User: The target is a DUF2384 domain-containing protein from Gammaproteobacteria.

Target sequence: MNNTNIISDYMNDTEFTPKKTEGALNVALNILDKWSLSDDEKHKILGLTQSSTAINVSDIASSASTELQFRLSIIIGLKGDLRAATSSNELMSNWLKRPLSNGETPLEVLSSDDYDKMLSLRARAKSLAW

Starting minibinder: SDEEDEAAMEGGGRRTYRKLRRVKRTLMKLMFKYDGNPEIRARILRVKALVKRAMALLRAAAAGDPSGSEEDAEAILREVEVLFPALLRRIQ

Computed backbone of the complex, before any changes:
């Protein structure tokens, strides 16, 4: 399945309004902050090409692509998946940085263009819960 | 909650449940740390399955359910007491 079909299936052909995107972006940025990720890491996970010091939430939300909407949904969903297993942001942050069996870290998966792997990562995170 | 379940038990069943809860808390942390190590993850999942089964037997016994068994849970705990320290030695 190509990335366009993956996004469409996951988002159920629903587009976010700019206001909904802005809210999701603020939530996701707070999650990424609690995971102690750098500005560079945040930009990569959100698929942003500019590495400026500040993320302008309103500007990004007003022109947000379906790919960004998908990435925001993945971040928020992953937080929920991990939260079912632990309340510790430190454990979540450390897990994101440890290599999986194939040598990739969850952080590298989230920073990639392989959206199918991001869905698999959510399934992996769900397995951490008791 | 596991704490409420433990408090509702008496005698040996409560003691067994408490030991299993301690193992459970450690296993939850180890899953995060060793998720990327297939051998260690498999060992964690093996002990986890035993702990889950033993705790369920104790909850059922405390509730008067005929599927419950303190004796079976104690037998599982003895197996956990072999496998869990071996797991900890393997990762040290």

Reply: All the structures and binding effects discussed here are computed, not measured.

User: Is it correct that the binder replacement K24L is predicted to outperform the starting design, our first template?

Reply: Incorrect; it is predicted to bind far worse. In the template, K24 on the binder's second helix lies against the target's last residue, W130. With leucine, no reliable bound arrangement emerges. Lysine's reach or charge may matter here, since a hydrophobic side chain alone does not substitute for it.

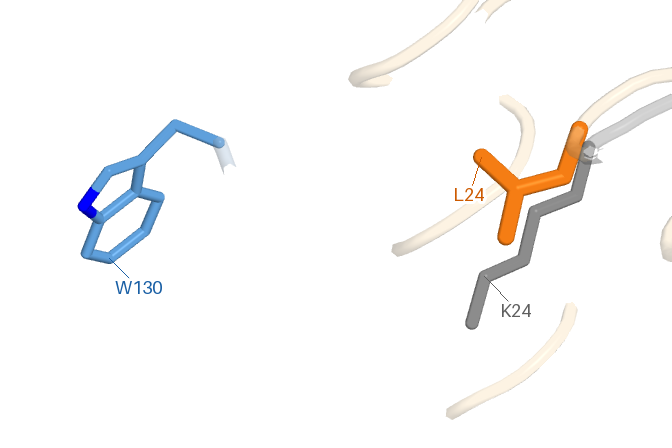
K24L is shown beside target W130, with the old side chain gray, the new one orange and the target blue. Only one of the repeated predictions is pictured each time, with dashes for its possible hydrogen bonds; the discussion ignores those that don't recur across predictions.

User: What is the predicted effect of K33L+R41M on binding?

Reply: Negative. Binder K33, on the second helix, rests against target R98, which leucine only grazes. Binder R41, on the third, hydrogen bonds to target S127, while methionine finds no lasting partner. Binder D35 and P38 also lose contacts. These losses seem to outweigh removing a positive charge near target R124, though neither replacement can be blamed alone.

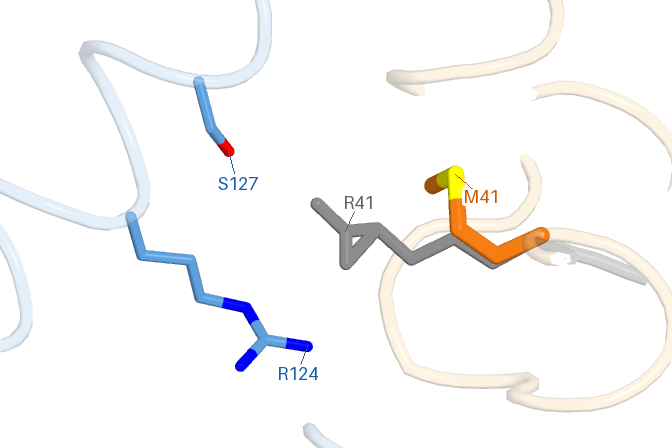
R41M is shown with target R124 and S127.

User: Will K29R+F32W let the binder engage the target more strongly?

Reply: No, less strongly, according to the prediction. On the second helix, binder K29 brushes target L91, and arginine makes no consistent contact. Binder F32 sits among target A85, T86, L91, W95 and L128. Tryptophan keeps those neighbors and adds a backbone hydrogen bond to target R98. Binder M31 and K48 gain contact with target S127, while binder D35 stops packing against target W95. These mixed changes do not clearly explain the decline.

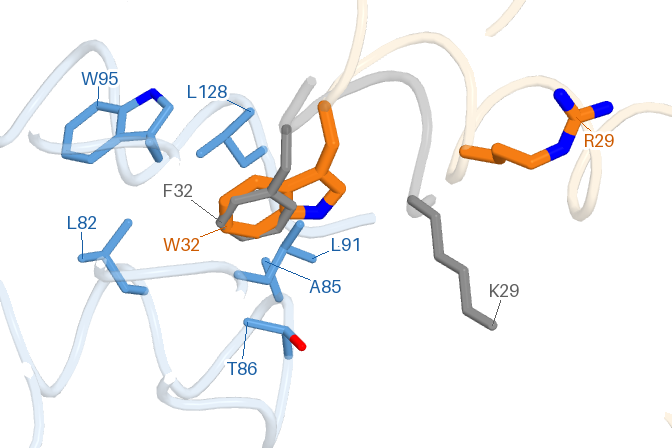
K29R+F32W is shown with target L82, A85, T86, L91, W95 and L128.

User: True or false: the M31L candidate is expected to bind less tightly than the template.

Reply: False; predicted binding is roughly equal. Methionine and leucine at this second-helix position both lean on target L128, so either hydrophobic side chain appears adequate. The template keeps M31.

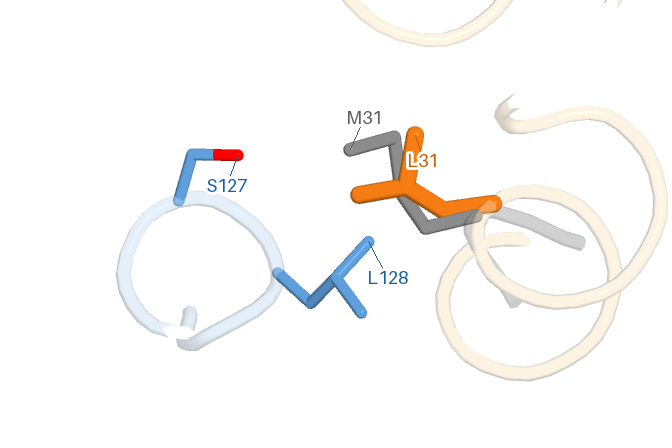
M31L is shown with target S127 and L128.

User: Is binding preserved in the K24V+K48Y candidate?

Reply: No, predicted binding is greatly reduced. Both binder lysines touch target W130, and K48, on the third helix, also hydrogen bonds to the backbone of target A129. The candidate has no dependable placement on the target. Losing positive charge near the target's C-terminus is a possible cause, but the effect of K48Y cannot be separated out.

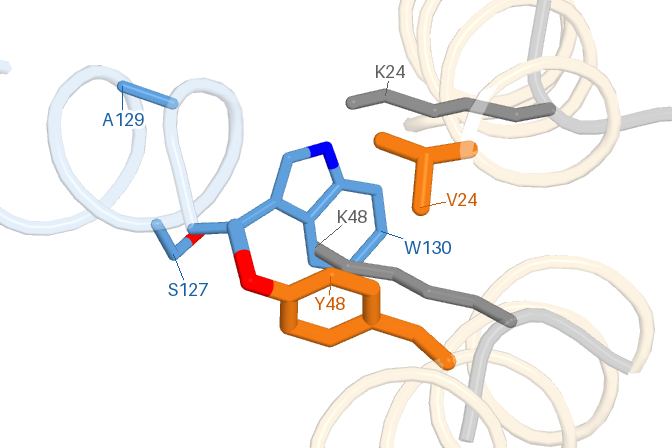
K24V+K48Y is shown with target S127, A129 and W130.

User: Is it correct to say that R25N+A61L outperforms the template?

Reply: Correct; it is predicted to bind better. Binder positions 25 and 61, on the second and third helices, make no sustained target contact before or after. Binder R41 gains packing against target R124, but the contacts do not reveal why or which replacement helps. The effect may be indirect. R25N+A61L becomes the template.

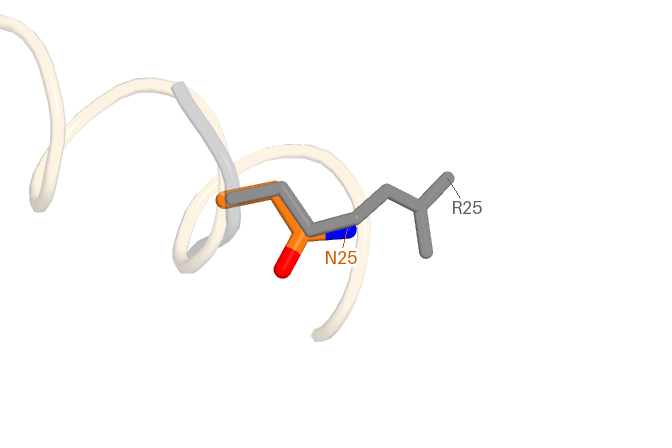
R25N is shown, with no target residue near enough to draw.

User: How does F32H+K52G affect modelled binding?

Reply: Negative, and strongly so. In the template, binder F32 fills the largely hydrophobic patch around target L91 and W95. Binder K52, on the third helix, lies against target W130 and hydrogen bonds to its backbone. The candidate yields no convincing complex. A more polar ring and the loss of the lysine side chain could each contribute.

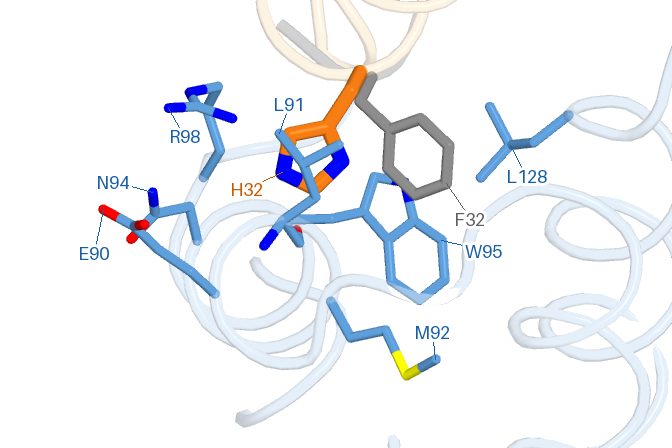
F32H is overlaid on the earlier design's pose, with target residues including L91, W95, R98 and L128.

User: Will F32A let the binder engage the target more strongly?

Reply: No, it is predicted to engage far less strongly. Alanine removes the ring that spans target A85, T86, L91, W95 and L128, and the binder can no longer be placed reliably. As a lone replacement, it suggests that burying this ring anchors the interface.

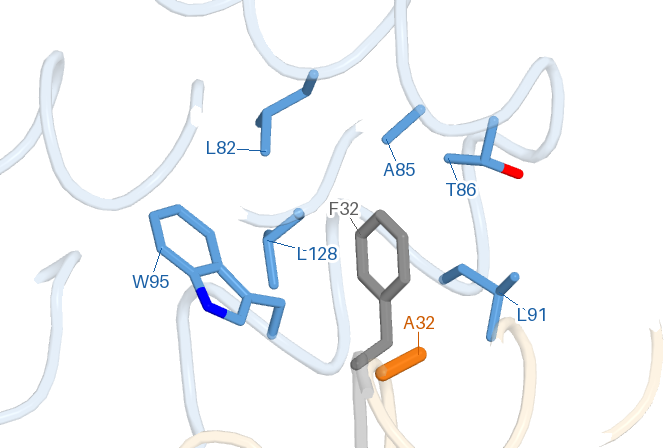
F32A is overlaid on the earlier design's pose, with target L82, A85, T86, L91, W95 and L128.

User: True or false: the K24G candidate binds less tightly than the template.

Reply: True, it is predicted to bind much less tightly. Glycine hardly reaches target W130, where lysine packs. Binder L27 also loses that residue, and contacts with target R98 and R124 drop away, although binder M28 gains target A129. As with leucine and valine, the long, charged side chain seems to be missed, and glycine may also loosen the helix.

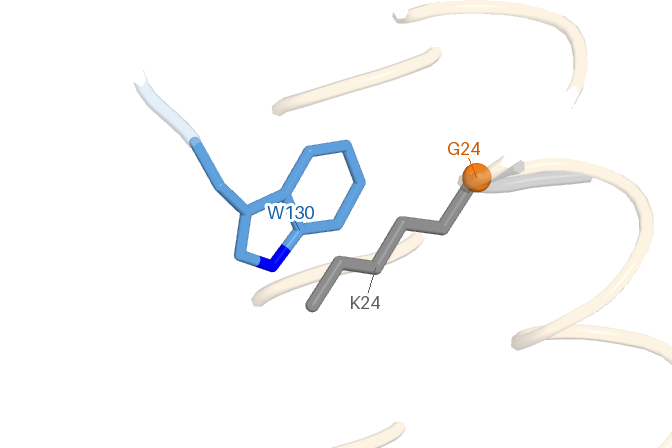
K24G is shown with target W130.

User: Is binding preserved with D35T?

Reply: No, it falls sharply in the prediction. D35, in the loop between the binder's second and third helices, forms a salt bridge with target R124. Threonine retains the hydrogen bond to target W95 and the backbone hydrogen bond with R124, but loses the salt bridge and the packing against target L128. Binder F32's backbone bond to target R98 also goes. The negative charge probably supplies something a hydroxyl cannot.

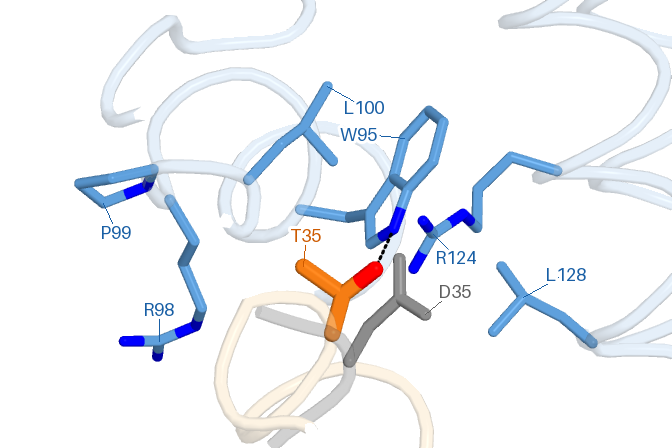
D35T is shown with target residues including W95, R98, R124 and L128.

User: Is it correct to say that M28I outperforms the template?

Reply: Correct; its computed binding is better. On the second helix, binder M28 touches target A85 and W130, while isoleucine keeps only W130. However, binder F32 now reaches target L82, and binder K33 packs against target R98, although F32 gives up its backbone bond to R98. The shorter, branched side chain may let its neighbors settle more snugly. M28I joins R25N+A61L in the template.

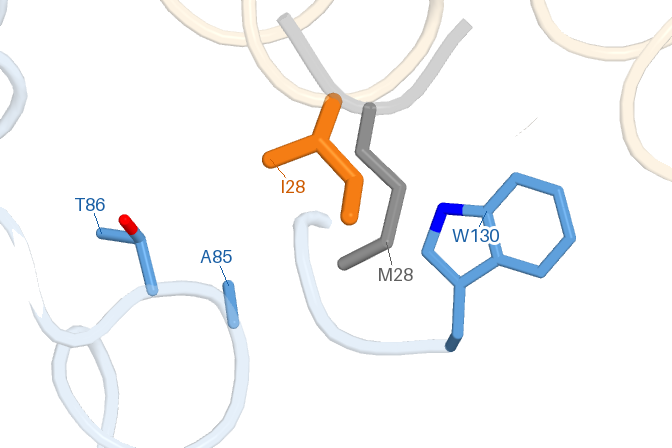
M28I is shown with target A85, T86 and W130.

User: Briefly, what is the predicted effect of F32L+P38D?

Reply: Strongly negative. Leucine at binder position 32 keeps target T86, W95 and L128 but loses L82, A85 and L91, suggesting that it is too small for the patch. Binder P38, early in the third helix, rests on target S101, which aspartate scarcely meets. Either replacement, or both, could account for the drop.

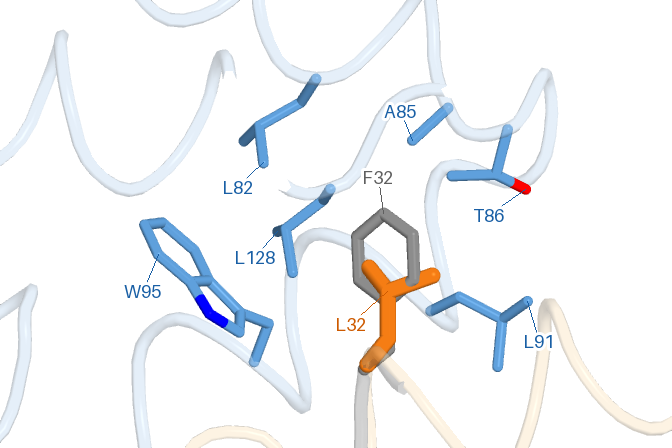
F32L is shown with target L82, A85, T86, L91, W95 and L128.

User: Will I28R let the binder engage the target more strongly?

Reply: No, the expected binding is far weaker. Like isoleucine, arginine lies against target W130, and it even adds a hydrogen bond to the backbone of target A85. The contacts alone do not explain the loss. Partly burying a charge in nonpolar surroundings may cost more than the new bond returns.

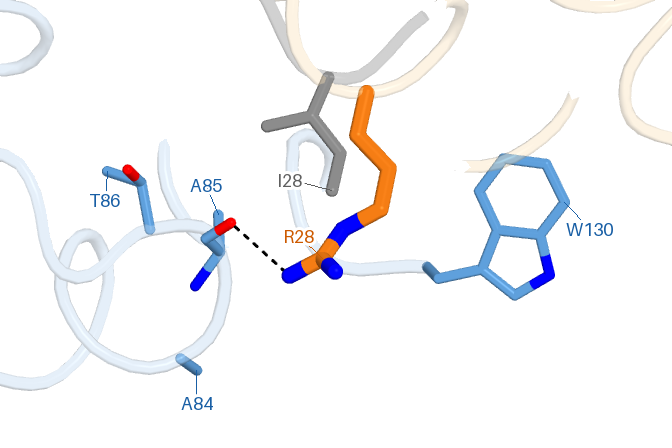
I28R is shown with target A84, A85, T86 and W130.

User: True or false: L27Q+P38V binds less tightly than the template.

Reply: True, its modelled binding is weaker. Glutamine keeps the contact that binder L27 makes from the second helix to target W130, but neighboring I28 loses its own. Valine only skims target S101, where proline fits closely. Added polarity beside the tryptophan or a changed start to the third helix could be responsible.

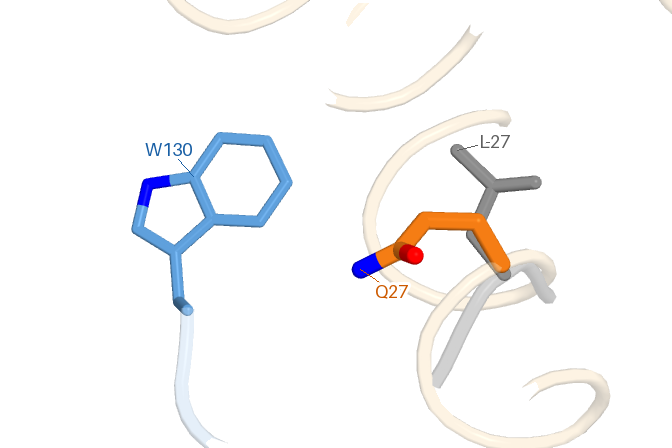
L27Q is shown with target W130.

User: Is binding preserved in the R41Q candidate?

Reply: No, it is predicted to be reduced. Binder R41 hydrogen bonds to target S127 while sitting close to the likewise positive target R124. Glutamine removes that charge pairing, but loses the bond and makes only glancing contact with R124. Arginine's reach to S127 appears to be worth the possible repulsion.

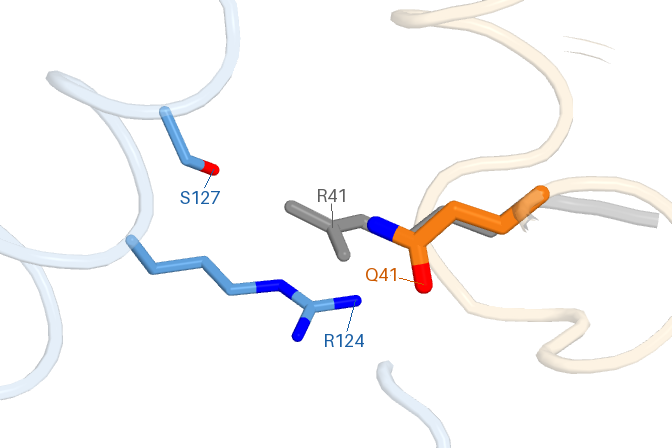
R41Q is shown with target R124 and S127.

User: Is it correct to say that F32K+K52F outperforms the template?

Reply: Incorrect; it is predicted to underperform by a wide margin. No trustworthy bound structure emerges. The swap puts a charge where binder F32 meets the hydrophobic patch, and removes the amine with which binder K52 can bond to the backbone of target W130. Both are plausible mismatches, though their shares are unknown.

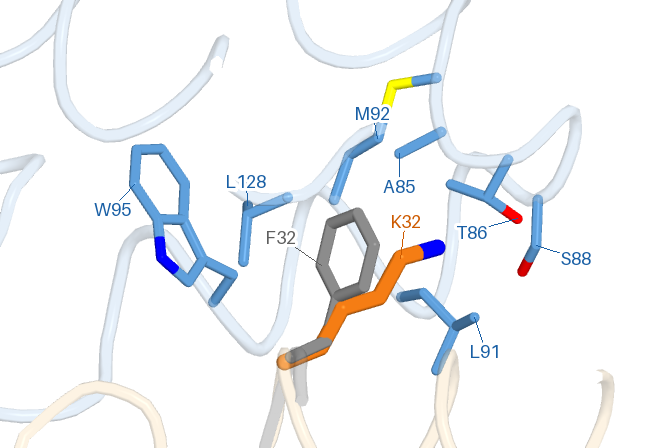
F32K is overlaid on the earlier design's pose, with target residues including A85, T86, L91, W95 and L128.

User: What does L27A+I28G do to predicted binding?

Reply: Negative, markedly so. Binder L27 and I28 both press against target W130, whereas alanine and glycine hold no stable target contact. Binder K33 also loses its packing with target R98. The small residues probably leave the tryptophan poorly covered, and glycine may weaken the helix.

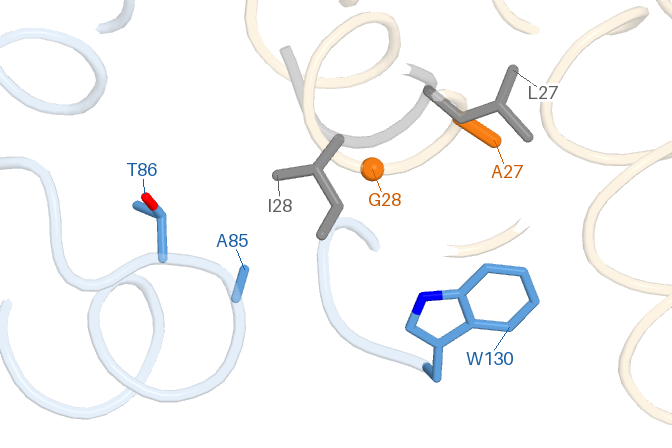
L27A+I28G is shown with target A85, T86 and W130.

User: Which design comes out best overall?

Reply: The template carrying R25N+M28I+A61L. It is predicted to bind far better than the starting design, and its interface is modelled with confidence.

Final sequence: SDEEDEAAMEGGGRRTYRKLRRVKNTLIKLMFKYDGNPEIRARILRVKALVKRAMALLRALAAGDPSGSEEDAEAILREVEVLFPALLRRIQ

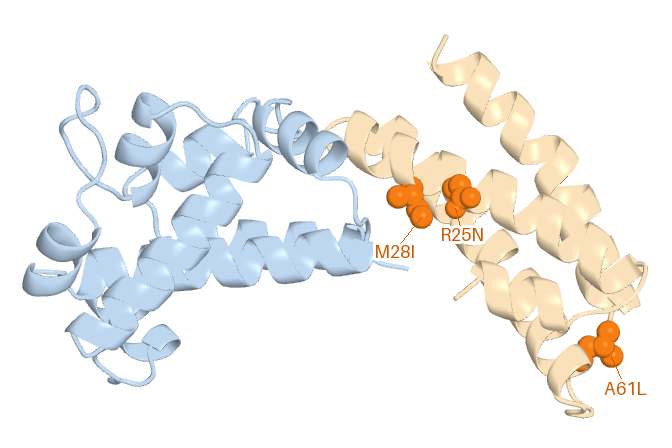
The whole final complex is shown with the target pale blue, the binder pale orange and the side chains that differ from the start as orange spheres.

User: What does this target want from a binder?

Reply: The predictions favor phenylalanine at binder position 32, set against target L82, A85, T86, L91, W95 and L128. Every candidate with a smaller, larger, polar or charged residue there fares worse, though only alanine is examined alone. Beside it, binder position 31 accepts methionine or leucine against target L128.

Around target W130, they favor hydrophobic binder residues L27, I28 and V51 together with the long, positive K24, K48 and K52, the last two bonding to the target's backbone. At binder position 28, isoleucine does better than methionine and far better than arginine.

Among the other polar contacts, they favor binder D35, for its salt bridge to target R124 and hydrogen bond to target W95, and binder R41, for its bond to target S127. Binder K33 and P38, against target R98 and S101, look worth keeping, as do N25 and L61 outside the contact surface, but that evidence comes from paired replacements.

The predictions argue against shrinking the side chains around target W130, exchanging binder K24 for a hydrophobic residue, putting a positive charge at binder position 28 or 32, and neutralizing binder D35 or R41.